# Binder replacements against holo-[acyl-carrier-protein] synthase

The target is holo-[acyl-carrier-protein] synthase from unclassified Gammaproteobacteria.

Target sequence: MIYGVGTDICKLSRIESMKSLDAFAEKILSDNEKKIFSSKDETQKIKFLGLQFAAKEAFVKALGTGFKKPMMPNQISVLRNDEGKPIIEFDESIKSFINDLGIKSSHVSLSDDGGYAVAFVILEA

Starting minibinder sequence: DEIEDALLEGFEWGALSATLAVDTEILDMDVELLSEDEEKNKALYLFKATAIDKSFDDEKRRYTMRIMVEYDEETGEYEGWVTAVESVEQLN

Backbone model:
């Protein structure tokens, strides 16, 4: 059963114009995502941040709450499985919160084109 | 005060969501109580603020947001989160 759906679009030129990509990354990325971020060149960093932020915004829209404790951006990881498919993983600190909502699975799709990153999230109960 | 701290917490996340801001300095704010649910320990506020966004070369913006504040009986603390960003206006 669908618990919720969410989508978000992030303008990559806005991210590019930031005074510090590292400060934004520190705010929104999990530790696992920071490792991936640190290995990228600047163009790749901008795209990565746009996709990750759009995915996390889409996720909390699917929840229906936006960001609020305990659900913070850096406690969600958007990673790739062995086949390259984007997946969502949760920090240990929020797993019980997710389970208590009755959410059993999450799905994410990512795309970027024309200077925009887009994410779509479906949460199943 | 504890409610003001909760409102500022909600503002921080609303500004991030609306403008990608991660480092803001509030110059002024105006708070209006819109509704209250005493049984759920929740109050909804209209929060208006002028802020400097240091992430983007000190862009100055006027935000209007709805922020929910809840007293959590388990932790004994107030929590705030944005429920809507009604408007964002760049002033410079």

All structures and binding outcomes here are computed predictions, not measurements.

1. The binder's Glu12 and Glu59 form salt bridges with target Lys27 and Arg14, respectively. If the reference (the best design so far, initially the starting one) acquires Glu12Asp and Glu59Met, which way does predicted binding move? Sharply downward. No reliable bound structure emerges; shortening one acid and removing the other may undermine charge pairing.

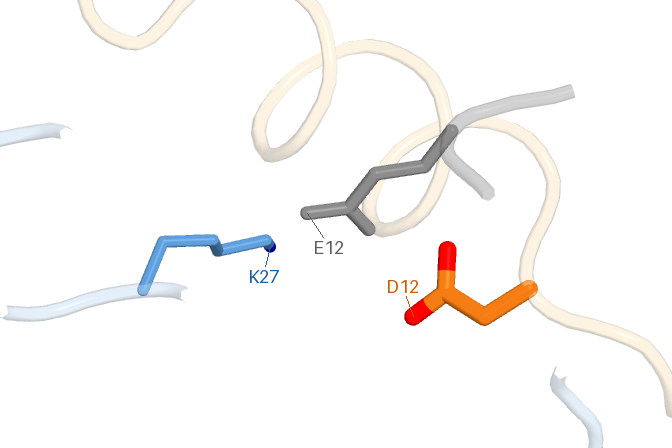
Glu12Asp overlaid on the earlier pose near target Lys27, with the old side chain gray, the new orange and the target blue. These views use one predicted model apiece and draw its polar contacts as dashes; a bond that most other predictions lack is treated as absent in the text.

2. Binder Leu16 and Leu20 lie against target Phe24 and Phe53, Thr19 grazes Arg14, and Glu79 hydrogen-bonds to Lys69's backbone. Is the Leu16Tyr, Thr19His, Leu20Met, Glu79Trp variant a poorer predicted binder? No, about equivalent, so the reference stays. Tyr16 reaches target Phe67 and Pro73, and Met20 adds Cys10 and Ile15, perhaps offsetting the lost hydrogen bond.

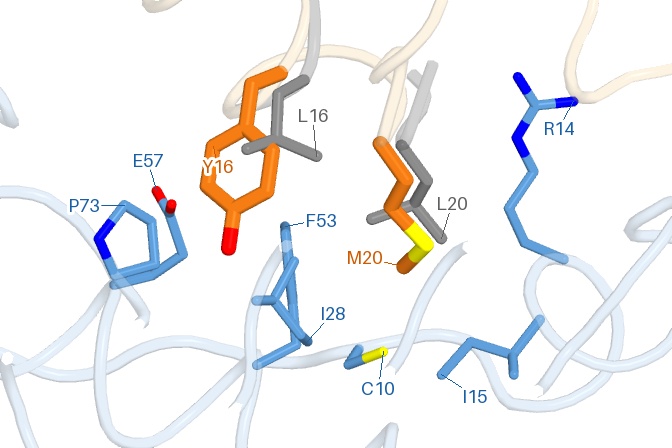
Leu20Met and Leu16Tyr among target Cys10, Ile15, Phe53 and Pro73.

3. The binder's loop residue Phe56 rests on target Arg14, Ser17 and Met18, while Val82 skims Thr65. Weaker or stronger in prediction: the binder with Phe56Asp and Val82Arg? Weaker. Asp56 only brushes target Ser17, and binder Glu59 loses its salt bridge, suggesting that the ring helps seat this loop.

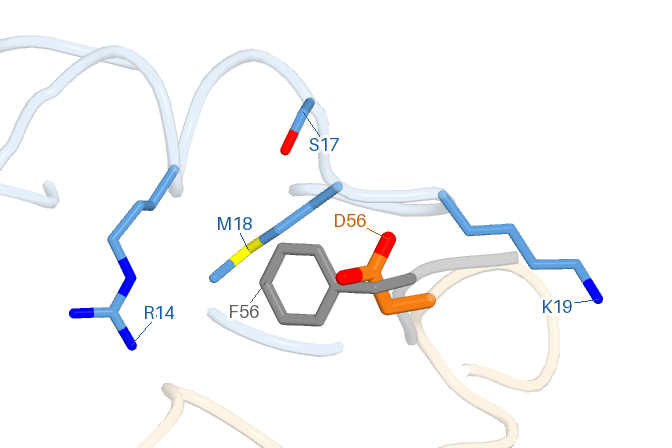
Phe56Asp beside target Arg14, Ser17 and Met18.

4. Binder Glu9 pairs with target Lys69, while binder Asp53, Lys54 and Val82 make marginal contacts. True or false: Glu9Ala, Asp53Thr, Lys54Gly and Val82Ile strengthen predicted binding? False; it weakens. The salt bridges from binder positions 9 and 59 disappear, and new ones from Asp58 and Asp72 apparently fail to compensate.

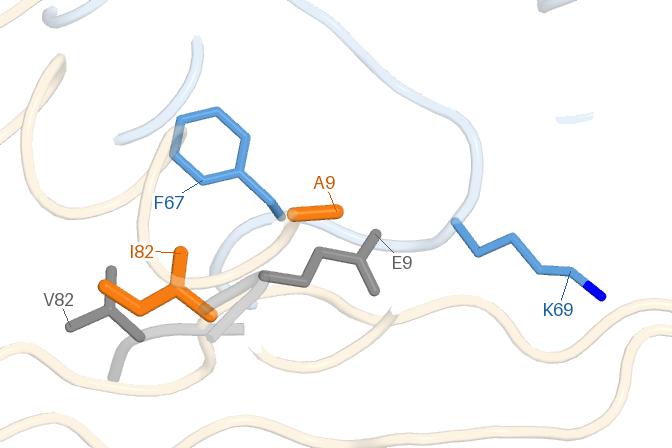
Val82Ile and Glu9Ala with target Phe67 and Lys69.

5. Binder Glu12 pairs with target Lys27, and Phe56 covers the target's Met18 patch. With Glu12Leu and Phe56His, where would binding be expected to go? Far downward. The variant cannot be placed with confidence, so contacts cannot show which replacement is responsible.

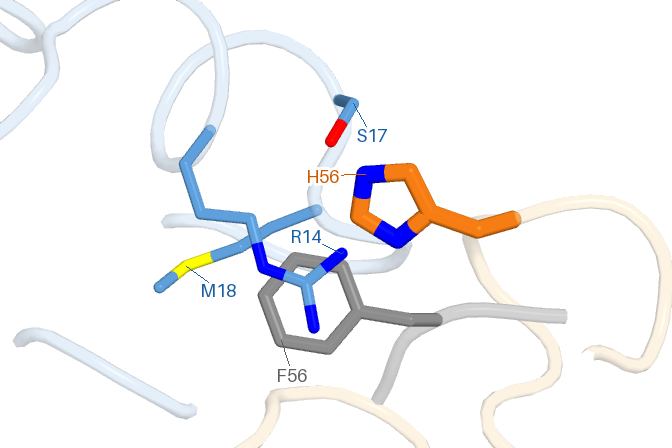
Phe56His overlaid on the earlier pose near target Arg14, Ser17 and Met18.

6. Ser17, on the binder's first helix, hydrogen-bonds to target Glu57, and Phe56 leans on target Met18. Is the Ser17Phe, Phe56Thr variant predicted to bind more poorly than the reference? Yes. Phe17 reaches target Phe53 and Phe67, but binder Trp13 and Leu16 lose contacts there, possibly through crowding. Thr56 trades the ring's packing for a backbone hydrogen bond to target Lys19.

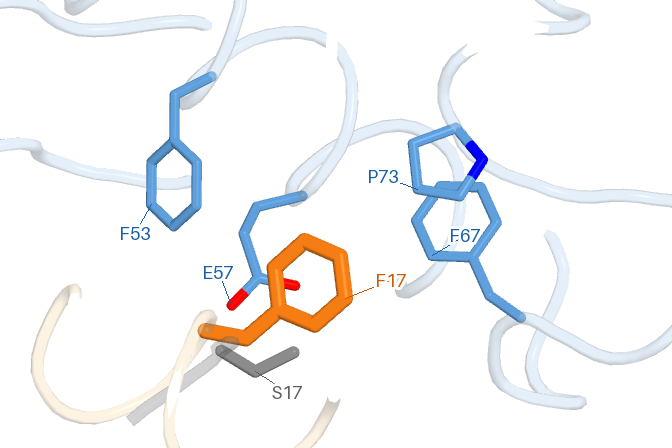
Ser17Phe among target Phe53, Glu57, Phe67 and Pro73.

7. Binder Ser17 bonds to target Glu57, Val22 touches target Phe24 and Lys27, and binder Asp53 and Arg61 sit near target Arg14. Is modelled binding weaker or stronger with Ser17Asn, Val22Asn, Asp53Ile and Arg61Leu? Weaker. The binder settles differently, with Asn17 against target Gly66 and Phe67. Losing the Glu57 bond and valine's nonpolar packing may explain the shift.

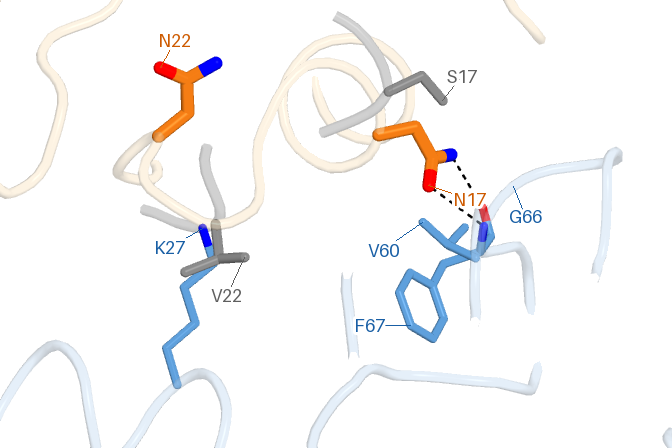
Ser17Asn and Val22Asn near target Lys27, Gly66 and Phe67, with the old binder overlaid on the new pose.

8. Binder Val22 meets target Phe24 and Lys27, and Trp81 lies along target Lys68. True or false: Val22Leu and Trp81Asp improve computed binding? False; it declines. Leu22 adds target Ala23 and Asp81 forms a salt bridge with Lys68, but the binder's helix loses its Lys27 bridge and Ile28 contact. A small acid may substitute poorly for tryptophan's broad face.

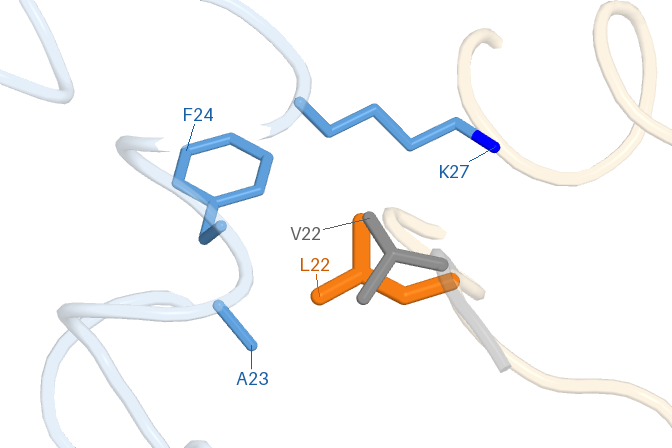
Val22Leu beside target Ala23, Phe24 and Lys27.

9. Trp13, on the binder's helix, contacts target Lys27, Phe67, Met72 and Pro73, while Val82 grazes Thr65. If the reference acquires Trp13Phe and Val82Ala, which way does predicted binding move? Upward, and this variant becomes the reference. Phe13 sits against target Phe67, Lys68 and Met72, and binder Leu16 gains Phe67, although Glu12 loses its bridge. Repacking may help, but neither replacement is tested alone.

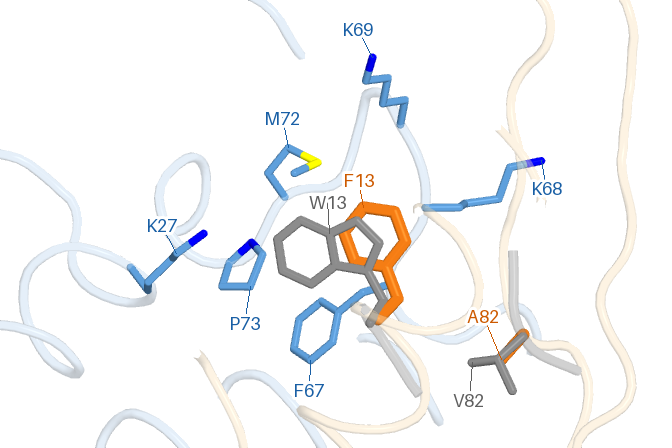
Trp13Phe and Val82Ala with target Lys27, Phe67, Lys68 and Met72.

10. Binder Glu9 and Glu59 pair with target Lys69 and Arg14, Phe13 meets Phe67, and Glu77 skims Lys69. Do Glu9Asp, Phe13Tyr, Glu59Leu and Glu77Asp make a poorer predicted binder? Yes. Asp9 keeps its bridge and Tyr13 stays packed, but target Arg14 loses both its salt bridge and its packing with binder Phe56, a plausible cost.

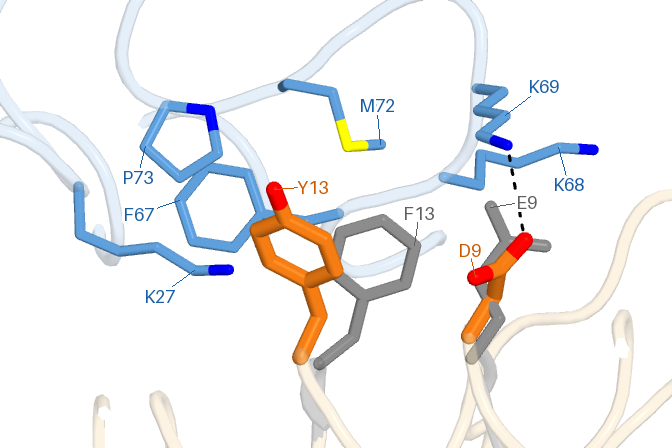
Phe13Tyr and Glu9Asp near target Phe67, Lys69 and Met72.

11. Binder Phe13 lies against target Phe67 and Met72, Ser55 bonds to Lys19, and binder Glu70 and Glu77 brush target Lys68 and Lys69. Weaker or stronger in prediction: Phe13Gln with Ser55Ala, Glu70Arg and Glu77Arg? Much weaker. No dependable complex emerges; removing an aromatic ring and placing arginines near lysines could both hurt.

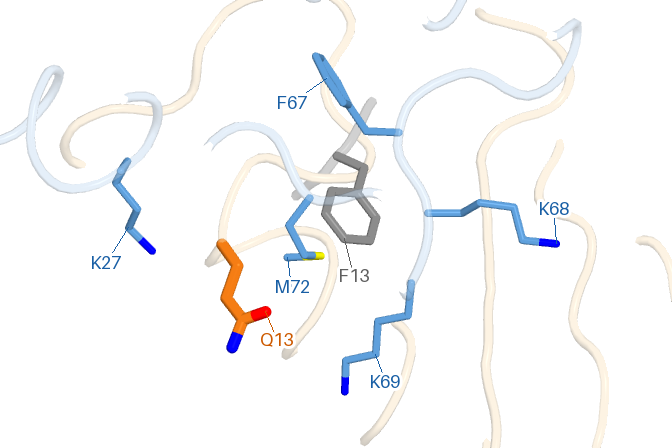
Phe13Gln overlaid on the earlier pose near target Phe67, Lys68 and Met72.

12. Binder Val22 touches target Phe24 and Lys27, and Ser55 shares a backbone hydrogen bond with target Lys19. True or false: Val22Asp and Ser55Tyr strengthen modelled binding? False; it falls steeply. Asp22 pairs with Lys27 but leaves Phe24, while Tyr55 contacts target Ala23 instead of Lys19. The new charge pair seems insufficient to cover those losses.

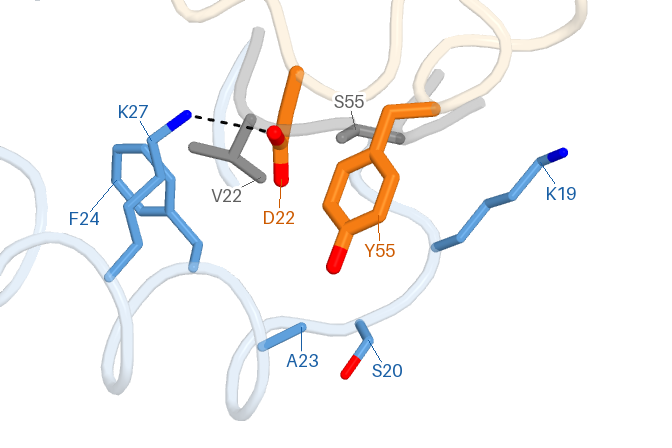
Ser55Tyr and Val22Asp near target Lys19, Ala23, Phe24 and Lys27.

13. Binder Phe13 and Phe56 occupy the target's Met72 and Met18 patches, respectively. With Phe13Trp and Phe56His, where does expected binding go? Probably nowhere, and the reference stays. Trp13 regains target Lys27 and Pro73, while His56 keeps the old packing and adds hydrogen bonds to target Arg14. Losses elsewhere, including binder Leu16's contact with target Phe67, may cancel these gains.

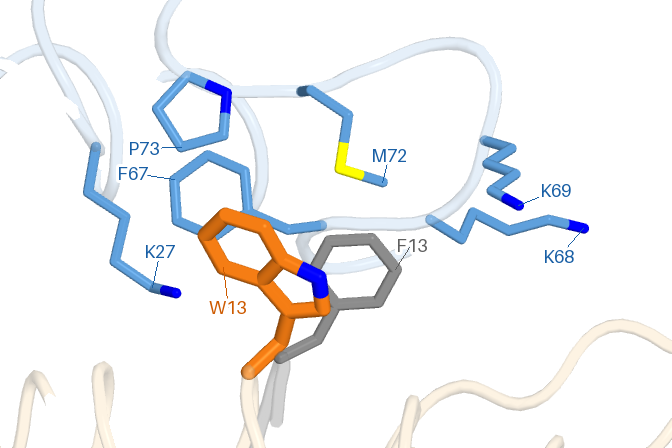
Phe13Trp among target Lys27, Phe67, Met72 and Pro73.

14. Binder Leu16 nestles against target Phe53 and Phe67, Phe56 covers Met18, and binder Lys54 and Glu70 are peripheral. Is the Leu16Asn, Lys54Gln, Phe56Trp, Glu70Pro variant a poorer predicted binder? Yes, far poorer, with no trustworthy placement. Asparagine probably suits the aromatic patch badly, and proline may disrupt the binder's third strand.

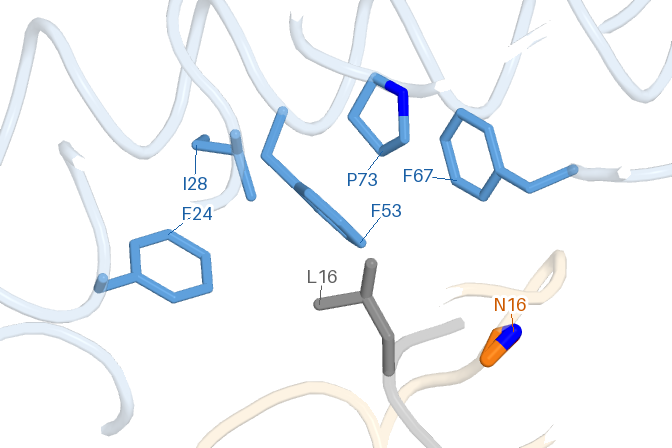
Leu16Asn overlaid on the earlier pose near target Phe24, Phe53 and Phe67.

15. Binder Thr19 grazes target Arg14, while Leu20 sits among target Arg14, Met18, Phe24 and Phe53. Is computed binding weaker or stronger with Thr19Asp and Leu20His? Weaker. Asp19 gains a salt bridge to Arg14 and His20 keeps leucine's neighbours, so the cost may come from burying a polar ring in a largely hydrophobic site.

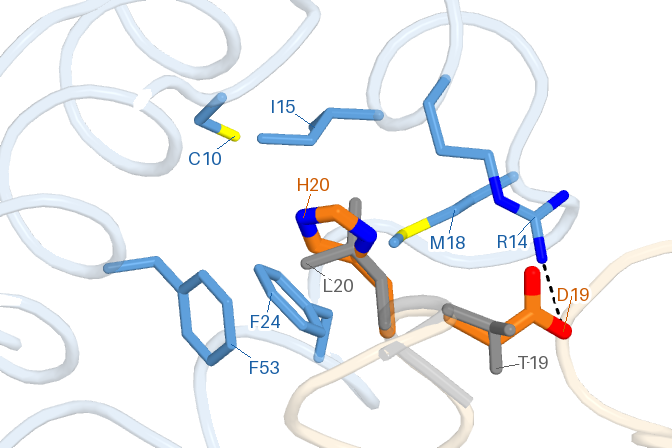
Leu20His and Thr19Asp among target Arg14, Met18, Phe24 and Phe53.

16. Binder Glu4 and Leu27 make no lasting target contact, whereas Phe13 meets target Met72 and Phe56 covers Arg14, Ser17 and Met18. True or false: Glu4Leu, Phe13Trp, Leu27Glu and Phe56Leu improve predicted binding? False; it drops greatly. Trp13 still reaches Met72, but Leu56 retains only target Ser17. Lost ring packing may contribute, as might effects on the binder's own fold.

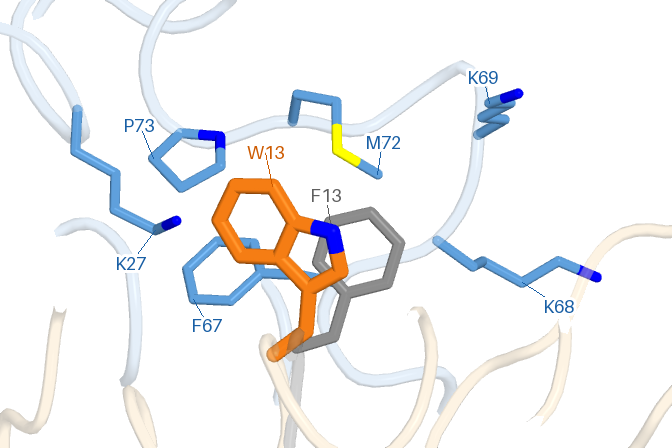
Phe13Trp with target Lys27, Phe67, Met72 and Pro73.

17. Binder Ser17 hydrogen-bonds to target Glu57, and Trp81 rests on target Lys68. If the reference takes Ser17Tyr and Trp81Asp, which way does modelled binding move? Steeply downward. Tyr17 reaches target Val60 and Phe67 but lacks the Glu57 hydrogen bond, and Asp81 touches Lys68 without a salt bridge. Added bulk at 17 and lost surface at 81 are both plausible causes.

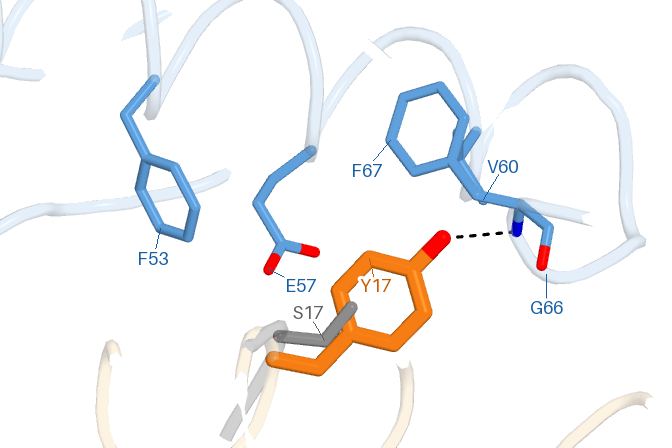
Ser17Tyr beside target Glu57, Val60 and Phe67.

18. Binder Phe13 and Phe56 cover the target's Met72 and Met18 patches, Arg61 holds a positive charge near target Arg14, and Val85 has no stable target contact. Is the Phe13Trp, Phe56His, Arg61Tyr, Val85Thr variant a poorer predicted binder? No, a better one, and it becomes the reference. Trp13 contacts target Lys27, Met72 and Pro73, His56 hydrogen-bonds to Arg14, and Tyr61 just brushes it. Since the first two replacements were neutral together in step 13, the gain appears to need one or both of the others. Relief of charge repulsion is the likelier reason, as Thr85 does not engage the target.

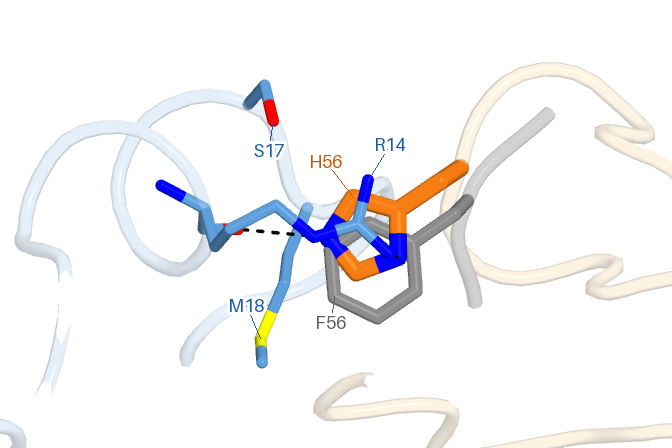
Phe56His beside target Arg14, Ser17 and Met18.

The best design comes from step 18 and is predicted to bind far better than the start, with a confidently modelled interface. It carries Phe56His, Arg61Tyr, Val82Ala and Val85Thr, with tryptophan restored at position 13.

Final sequence: DEIEDALLEGFEWGALSATLAVDTEILDMDVELLSEDEEKNKALYLFKATAIDKSHDDEKYRYTMRIMVEYDEETGEYEGWATATESVEQLN

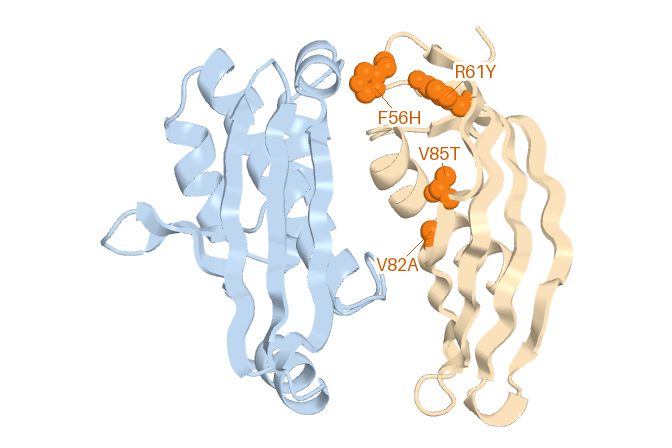
The final complex, with the target pale blue, the binder pale orange and side chains that differ from the start as orange spheres.

What does this target want from a binder? The predictions favor a hydrophobic face against its Phe24, Phe53 and Met72: phenylalanine or tryptophan at binder position 13, leucines at 16 and 20 (tyrosine and methionine are tolerated in one combination), and valine at 22. They favor a small serine at 17 to bond with target Glu57, and phenylalanine or histidine at 56 over target Arg14 and Met18. Around this core, they favor glutamates at 9, 12 and 59 facing the target's positive charges, tryptophan at 81 on target Lys68, and probably an uncharged residue at 61.

Because replacements come in groups, the warnings are inferences. The predictions argue against bulk at 17, strongly polar residues on the hydrophobic face, a non-aromatic residue at 56, arginines near the target's basic residues, and giving up packing to gain a salt bridge.